Q: What chemical problem does this site pose for an antibody?

A: The target, a cupredoxin domain-containing protein from Streptomyces, offers loops and short stretches of strand where greasy side chains sit among polar groups. A binder must cover the former without stranding the latter, which give up water on burial. All structures and binding outcomes here are computed estimates, not measurements.

Q: These are the sequences.

Target: MALGATVALLLATACADGDNEPATSPSPTETGSITMEDFAFSPANPEVRPGEKITVANKDSAPHTVTATEGDAFDTGNISGGDSGTFTAPSQAGRYAFVCTLHPNMTGTLVVR

Starting antibody Fv: VH: QVQLVQSGAEVKKPGSSVKVSCKASGGSFSNSLVSWVRQAPGQGLEWMGGILPLLGTTNYAQKFQGRVTITADESTSTAYMELSSLRSEDTAVYYCARDRPGRTTGFAIWGQGTMVTVSS VL: DIQMTQSPSTLSASVGDRVTITCRASRDIYGTLAWYQQKPGKAPKLLIYLAKKLQSGVPSRFSGSGSGTEFTLTISSLQPDDFATYYCQQSFYPYPYTFGGGTKVEIK

In silico complex, binder last:
């Protein structure tokens, strides 16, 4: 008297466990960002890739710009308080000084590489 | 430390001009507005004008438009204010002052002041 | 031009008093207001910037408040070193920058 029953259980685990980590890097074109707050740029020296779209968020109530100091390399124009704007980084690598034309002591440097 | 050192006191006759220098040391010169502020004896502070060396742009208070010229020399980190057609009411202490680089926060740095006396 | 109206022009106080100085702008300056202390024969000293931010090295008894067109400098407990003249100044673009007329804080 001995009956061995072998039951093979195949466990298919379909875990819909959400990955709580943020999405990884986007497609090959990265999107940089600049915040304007307390009449300053953050970061003051943003590093970006050639041709990258840069998002600029104005957290002050006053209007601000991100305007290259040489030529027409980039200029957001006026970004009203609480609004956002964008500009495209230059295609040539280098360092590009910029200001708020409405508050000229408000300055930064765009590092394109 | 960032410092602003001004040229010495001057005694001038009416109708002449004065040029005051303001040498900056210990920090970035080009990306900070350099302002000129005067104070007559027993009186308040009066902003005359300023220059942002990075852009080479100048602005003057309307009261001084046509009589004041503000310049900057980046190679020596020196700003200059020249006031022409002097009158006795131009007798004052003249200060240069600047904000911290890259911000709009107020004049954190002041020169020692230059007394200009206009008398016949 | 933006006019800055400062009051009072003179204030008598004793050591330990709470001192309040007001400054009114002729238009919204978006908090671009500074407060300075000046003693006789000396350059002004920055106390407060952007209406309420304390400059490095300034004692915490100094504070700034206000928004829009009305701003206040407060000294919570006046000290002997605080007898001086105080100025407000707006730095909102476009130029010119302008100062208030000053408040002389004298010993009572």
């Amino acid at each position: 008297m001995a009956l061995g029953a072998t039951v093979a259980l195949l466990l298919a685990t379909a875990c819909a466990d959400g990955d709580n980590e943020p999405a990884t890097s986007p497609s090959p074109t990265e999107t940089g960002s600049i915040t304007m707050e307390d009449f300053a740029f953050s970061p003051a020296n943003p590093e970006v890739r050639p041709g990258e779209k840069i998002t600029v968020a104005n957290k002050d109530s006053a209007p601000h710009t991100v305007t290259a100091t040489e030529g027409d390399a980039f200029d957001t124009g006026n970004i009203s308080g609480g609004d956002s704007g964008t500009f495209t980084a230059p295609s040539q690598a280098g360092r590009y000084a910029f200001v708020c034309t409405l508050h000229p002591n408000m300055t930064g440097t765009l590092v394109v590489r | 430390q960032v410092q602003l050192v001004q040229s010495g006191a001057e005694v001038k006759k009416p109708g002449s001009s004065v040029k005051v220098s303001c040498k900056a040391s210990g920090g970035s010169f080009s990306n900070s507005l350099v302002s000129w502020v005067r104070q007559a004896p027993g009186q308040g502070l009066e902003w005359m004008g300023g220059i942002l060396p990075l852009l080479g742009t100048t602005n003057y208070a309307q009261k001084f438009q046509g009589r004041v010229t503000i310049t900057a020399d980046e190679s020596t980190s020196t700003a200059y204010m020249e006031l022409s057609s002097l009158r006795s009411e131009d007798t004052a202490v003249y200060y240069c002052a600047r904000d911290r680089p890259g911000r709009t926060t107020g004049f954190a740095i002041w020169g020692q002041g230059t007394m200009v006396t206009v008398s016949s | 031009d933006i006019q800055m109206t400062q009051s009072p022009s003179t204030l008598s106080a004793s050591v330990g008093d709470r001192v309040t100085i007001t400054c009114r702008a002729s238009r919204d300056i978006y908090g671009t207001l500074a407060w300075y202390q000046q003693k006789p024969g000396k350059a002004p000293k920055l106390l407060i910037y952007l209406a309420k931010k304390l400059q490095s090295g300034v004692p915490s008894r100094f504070s700034g408040s206000g928004s829009g067109t009305e701003f206040t400098l407060t000294i919570s407990s006046l000290q002997p070193d605080d007898f001086a003249t105080y100025y407000c100044q707006q730095s909102f673009y476009p130029y010119p920058y302008t100062f208030g007329g000053g408040t002389k804080v004298e010993i009572k």

How are residues labelled?

A: H: and L: mark the binder's heavy and light chains, each numbered sequentially; unprefixed residues are the target's. Each mutant is compared with the parent, the best design so far. The starting design has no reliably modelled pose.

Q: Is L:L50G, in CDR-L2, harmful or helpful?

A: Harmful, by prediction. Glycine removes a hydrophobic side chain, but neither version docks convincingly, so no contact explains the decline.

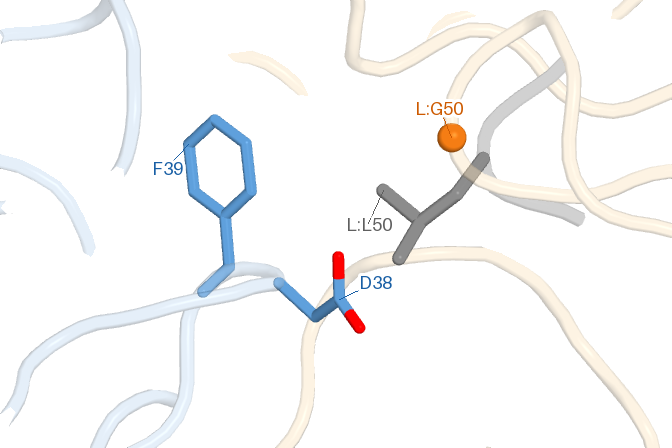
L:L50G with Asp38 and Phe39, showing the old side chain in gray, the new in orange and target residues in blue. Each close-up shows one of several predicted models, with close polar atoms joined by dashes; the description keeps to bonds found in a majority of the models.

Q: Are H:L54P, H:G102L, L:Y93K and L:Y95Q together predicted to strengthen or weaken binding?

A: To weaken it. They alter CDR-H2, CDR-H3 and CDR-L3 at once and the pose stays uncertain, so none can be singled out.

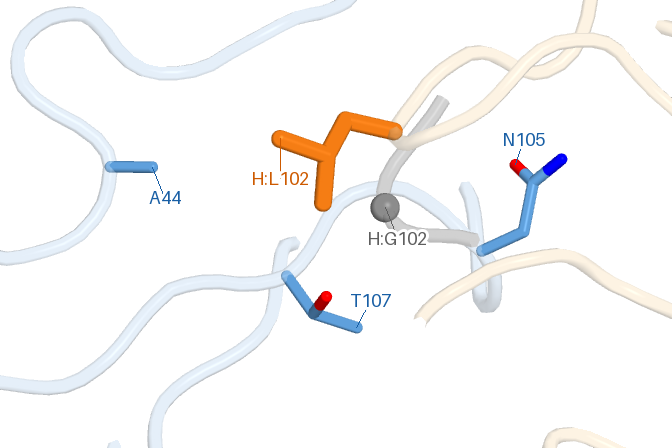
H:G102L with Ala44, Asn105 and Thr107.

Q: If the parent acquires L:F92L, in CDR-L3, which way would binding move?

A: Downward, the prediction says. An aromatic ring gives way to a smaller, branched side chain, with no dependable pose to show why that matters.

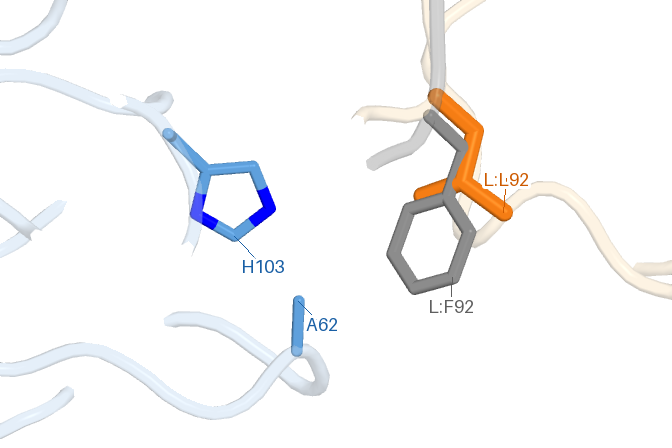
L:F92L with Ala62 and His103.

Q: Does combining H:L52Y, H:L55G, L:Y30L and L:Y95E hurt binding?

A: Yes, it is predicted to. These changes to CDR-H2, CDR-L1 and CDR-L3 leave the docking unresolved, and their effects cannot be separated.

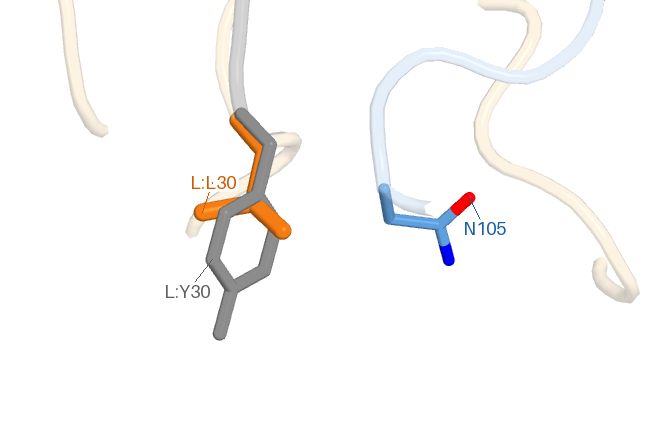
L:Y30L with Asn105, the old binder superimposed on the new pose.

Q: Does L:L50M compromise recognition of the target?

A: Yes, predicted recognition suffers, again without trustworthy contacts. Flexible methionine, like glycine, trails leucine here, and the starting design remains the parent.

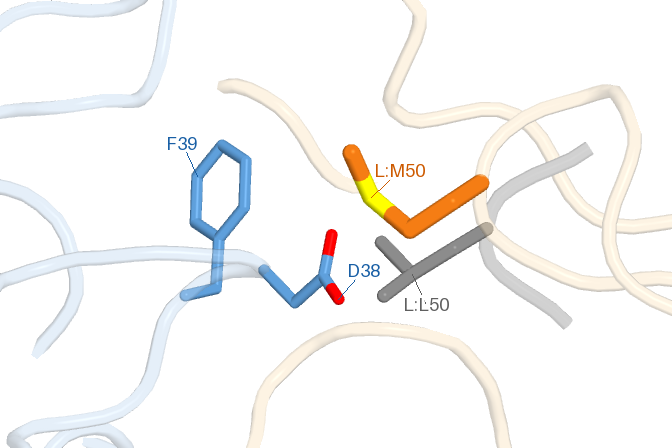
L:L50M with Asp38 and Phe39.

Q: Is L:F92Y harmful or helpful?

A: Helpful, by prediction, and it becomes the parent. A credible pose emerges, with L:Tyr92 against Phe39 and His103. Since leucine does worse than phenylalanine and tyrosine better, this spot seems to suit a ring with a polar tip, though no hydrogen bond is evident for the hydroxyl.

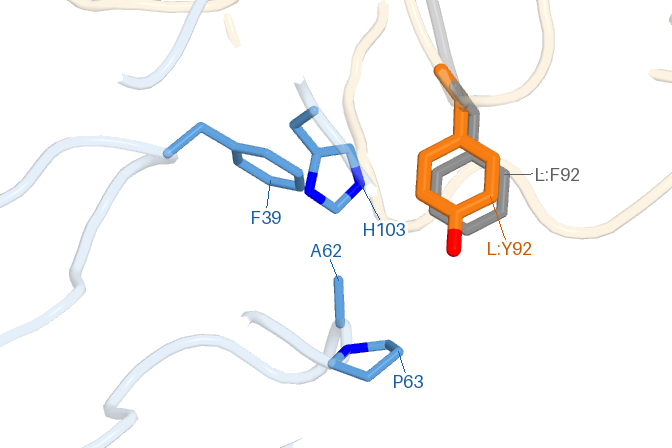
L:F92Y with Phe39, Ala62, Pro63 and His103.

Q: Is H:R103G, in CDR-H3, predicted to strengthen or weaken binding?

A: To weaken it. H:Arg103 rests against Ala40 and hydrogen bonds with Asn105, including backbone to backbone. With glycine the pose becomes unreliable, perhaps because the loop loses both packing and stiffness.

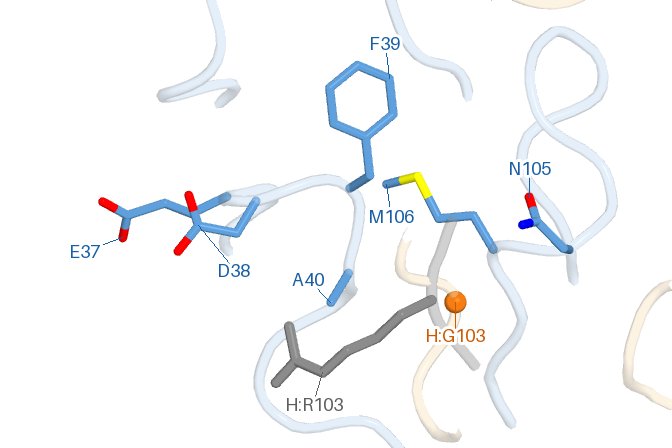
H:R103G with Asp38, Phe39, Ala40 and Asn105.

Q: With H:D99S, also in CDR-H3, which way would binding move?

A: Upward, as modelled, so it is carried forward. H:Asp99 only grazes Asn105, and serine makes no lasting contact. Elsewhere, H:Thr104 gains hydrogen bonds to the Phe39 backbone and Asn105, and L:Tyr93 meets Pro104, while H:Leu33 leaves Asn105 and H:Leu54 leaves Thr107. Removing a poorly partnered charge may let the loop settle.

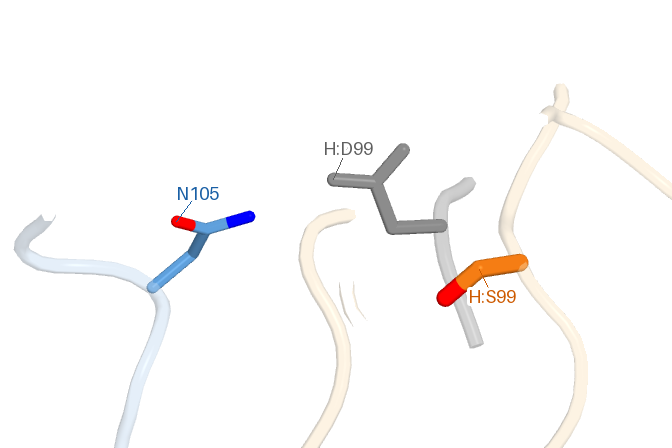
H:D99S with Asn105.

Q: Does H:T104E, further along that loop, hurt binding?

A: No, it is predicted to help, and it joins the parent. Threonine hydrogen bonds with the Phe39 backbone and Asn105. Glutamate lies against Phe39, pairs backbone to backbone with it and hydrogen bonds to Asn105; its length plausibly lets it serve both ring and amide. The pose also shifts: H:Asn31 reaches Thr107, H:Leu33 regains Asn105, and H:Leu52 meets Pro104 as L:Tyr93 leaves it.

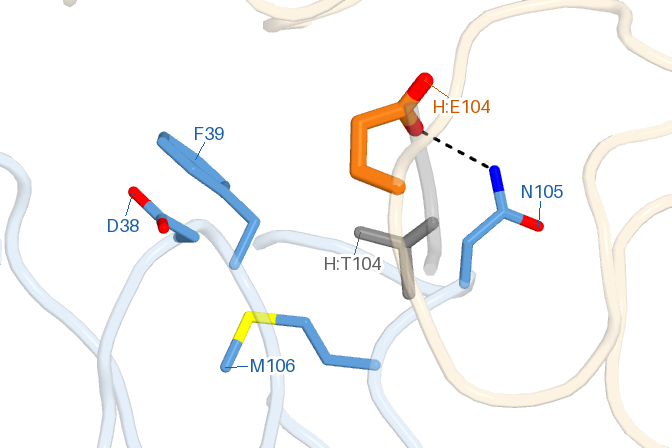
H:T104E with Asp38, Phe39, Asn105 and Met106.

Q: Does the reversion H:S99D compromise recognition?

A: Yes, severely, according to the prediction. In this parent H:Ser99 hydrogen bonds to Asn105, which aspartate merely brushes. The backbone bond from H:Gly102 to Thr107 also goes, as does L:Tyr92's contact with Phe39. A carboxylate here may be costly to bury, particularly with H:Glu104 also at Asn105.

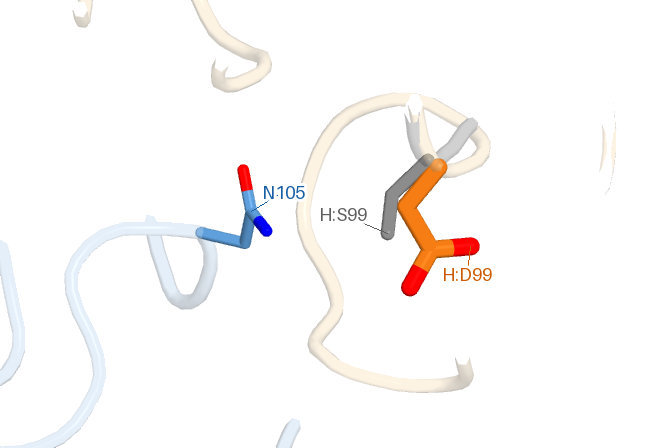
H:S99D with Asn105.

Q: Is H:L55F, in CDR-H2, harmful or helpful?

A: Harmful, the modelling suggests. Leucine touches Thr69, and phenylalanine adds Val99. However, H:Asn31 and H:Leu54 lose Thr107, and L:Tyr92 loses Phe39. The larger ring may gain its local contact by nudging the rest out of place.

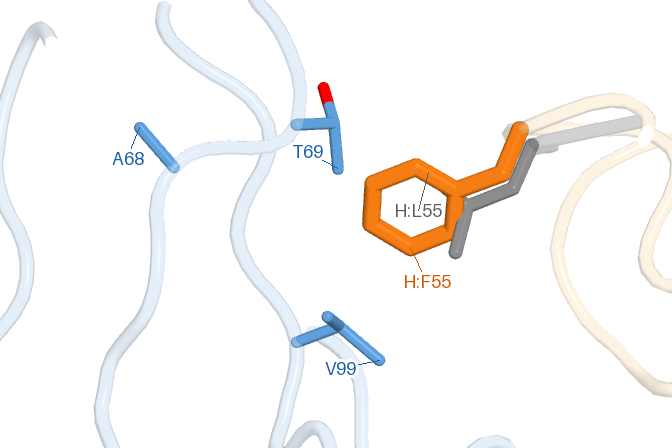
H:L55F with Ala68, Thr69 and Val99.

Q: In the current parent, is H:R103G predicted to strengthen or weaken binding?

A: To weaken it greatly. Glycine keeps the backbone bond to Asn105 but gives up Ala40, and neighbouring H:Gly102 loses its bond to Thr107. Arginine forms no salt bridge, so its value probably lies in packing and in steadying the loop.

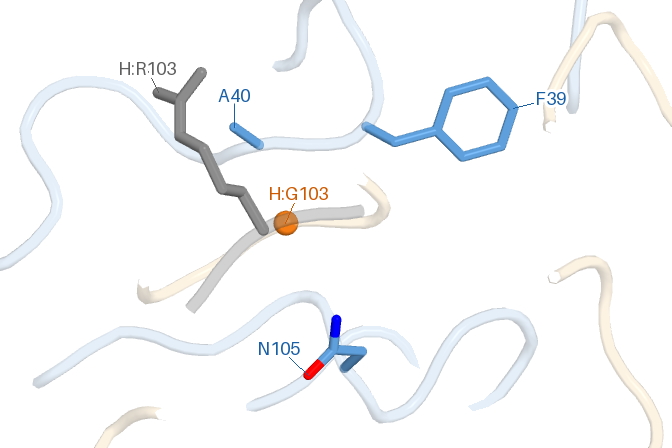
H:R103G with Phe39, Ala40 and Asn105.

Q: If the parent takes on H:S99T, which way would binding move?

A: Downward, in the prediction. Threonine keeps a hydroxyl but loses serine's hydrogen bond, only skimming Asn105. New contacts of H:Leu33 with Asn105 and H:Leu55 with Val99 do not compensate. The extra methyl may misalign the hydroxyl, so small size seems to matter alongside neutrality.

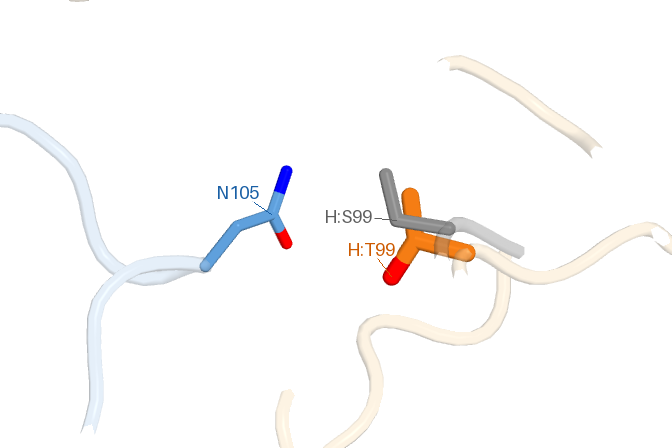
H:S99T with Asn105.

Q: Do H:N31L, H:L54I, H:T58A and L:Y93D together hurt binding?

A: No, they are predicted to help, and all are kept. In CDR-H1, H:Leu31 retains asparagine's contact with Thr107 and adds a hydrogen bond to it through its own backbone. H:Ile54 keeps Thr69 but drops Thr107, while H:Ala58 and L:Asp93, like their predecessors, make no stable contact. H:Leu33 loses its bond to Asn105, and H:Leu52 leaves Pro104. Leucine may suit the methyl of Thr107, but no mutation can be credited alone.

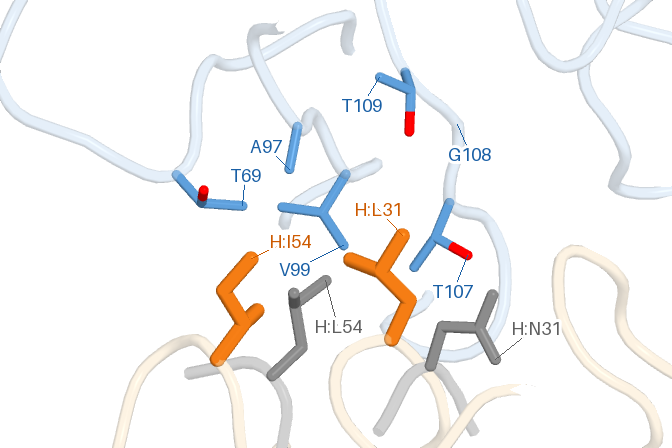
H:N31L and H:L54I with Thr69, Ala97, Val99 and Thr107.

Q: Do H:I54V, H:E104P, L:L50Y and L:P94R together compromise recognition?

A: Yes, predicted recognition falls sharply. H:Val54 still touches Thr69, L:Arg94 still touches Pro104, and L:Tyr50 adds Phe39 to leucine's contact with Asp38. L:Tyr30 gains Phe39 and H:Leu33 gains Asn105. H:Pro104 contacts both of those target residues, with a backbone bond to Asn105, but loses glutamate's backbone pairing with Phe39. H:Ser99 loses Asn105, and H:Gly102 its bond to Thr107. Proline, lacking a backbone NH, is a plausible cause, though it is not isolated.

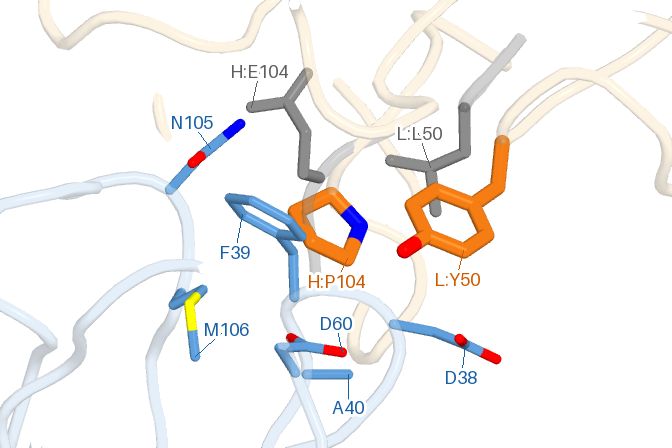
H:E104P and L:L50Y with Asp38, Phe39, Ala40 and Asn105.

Q: Which design is best overall?

A: The one carrying H:N31L, H:L54I, H:T58A, H:D99S, H:T104E, L:F92Y and L:Y93D. Its interface is confidently modelled, and its predicted binding is far better than the start's.

Its sequence: VH: QVQLVQSGAEVKKPGSSVKVSCKASGGSFSLSLVSWVRQAPGQGLEWMGGILPILGTANYAQKFQGRVTITADESTSTAYMELSSLRSEDTAVYYCARSRPGRETGFAIWGQGTMVTVSS VL: DIQMTQSPSTLSASVGDRVTITCRASRDIYGTLAWYQQKPGKAPKLLIYLAKKLQSGVPSRFSGSGSGTEFTLTISSLQPDDFATYYCQQSYDPYPYTFGGGTKVEIK

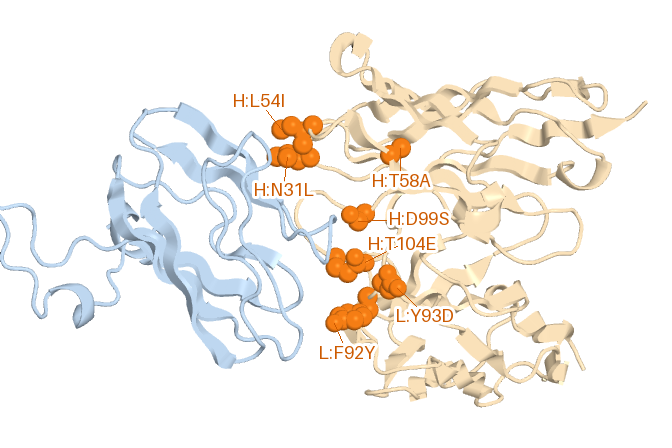
The final complex, with the target pale blue, the binder pale orange and side chains that differ from the start as orange spheres.

Q: What does this target want from a binder?

A: The predictions favor a CDR-H3 that hydrogen bonds to Asn105 and to the backbones of Phe39 and Thr107. That means small, neutral H:Ser99, long H:Arg103 against Ala40 and H:Glu104 spanning Phe39 and Asn105, with H:Gly102 pairing with Thr107. L:Tyr97 adds another bond to Asn105.

Around this polar centre, they favor aromatic L:Tyr92 on Phe39 and His103, and medium aliphatic side chains: H:Leu31 at Thr107, H:Ile54 and H:Leu55 at Thr69, and L:Leu50 at Asp38. L:Pro94 and L:Tyr95 cover Pro104, L:Tyr30 meets Ser61 and Ala62, L:Thr32 touches Phe39, and L:Lys53 forms a salt bridge with Asp38, though none of these five is varied alone.

They disfavor aspartate or threonine at H:99, glycine at H:103, phenylalanine at H:55 and, on weaker structural evidence, leucine at L:92 and glycine or methionine at L:50. Extra contacts do not appear to repay the loss of CDR-H3's hydrogen bonds.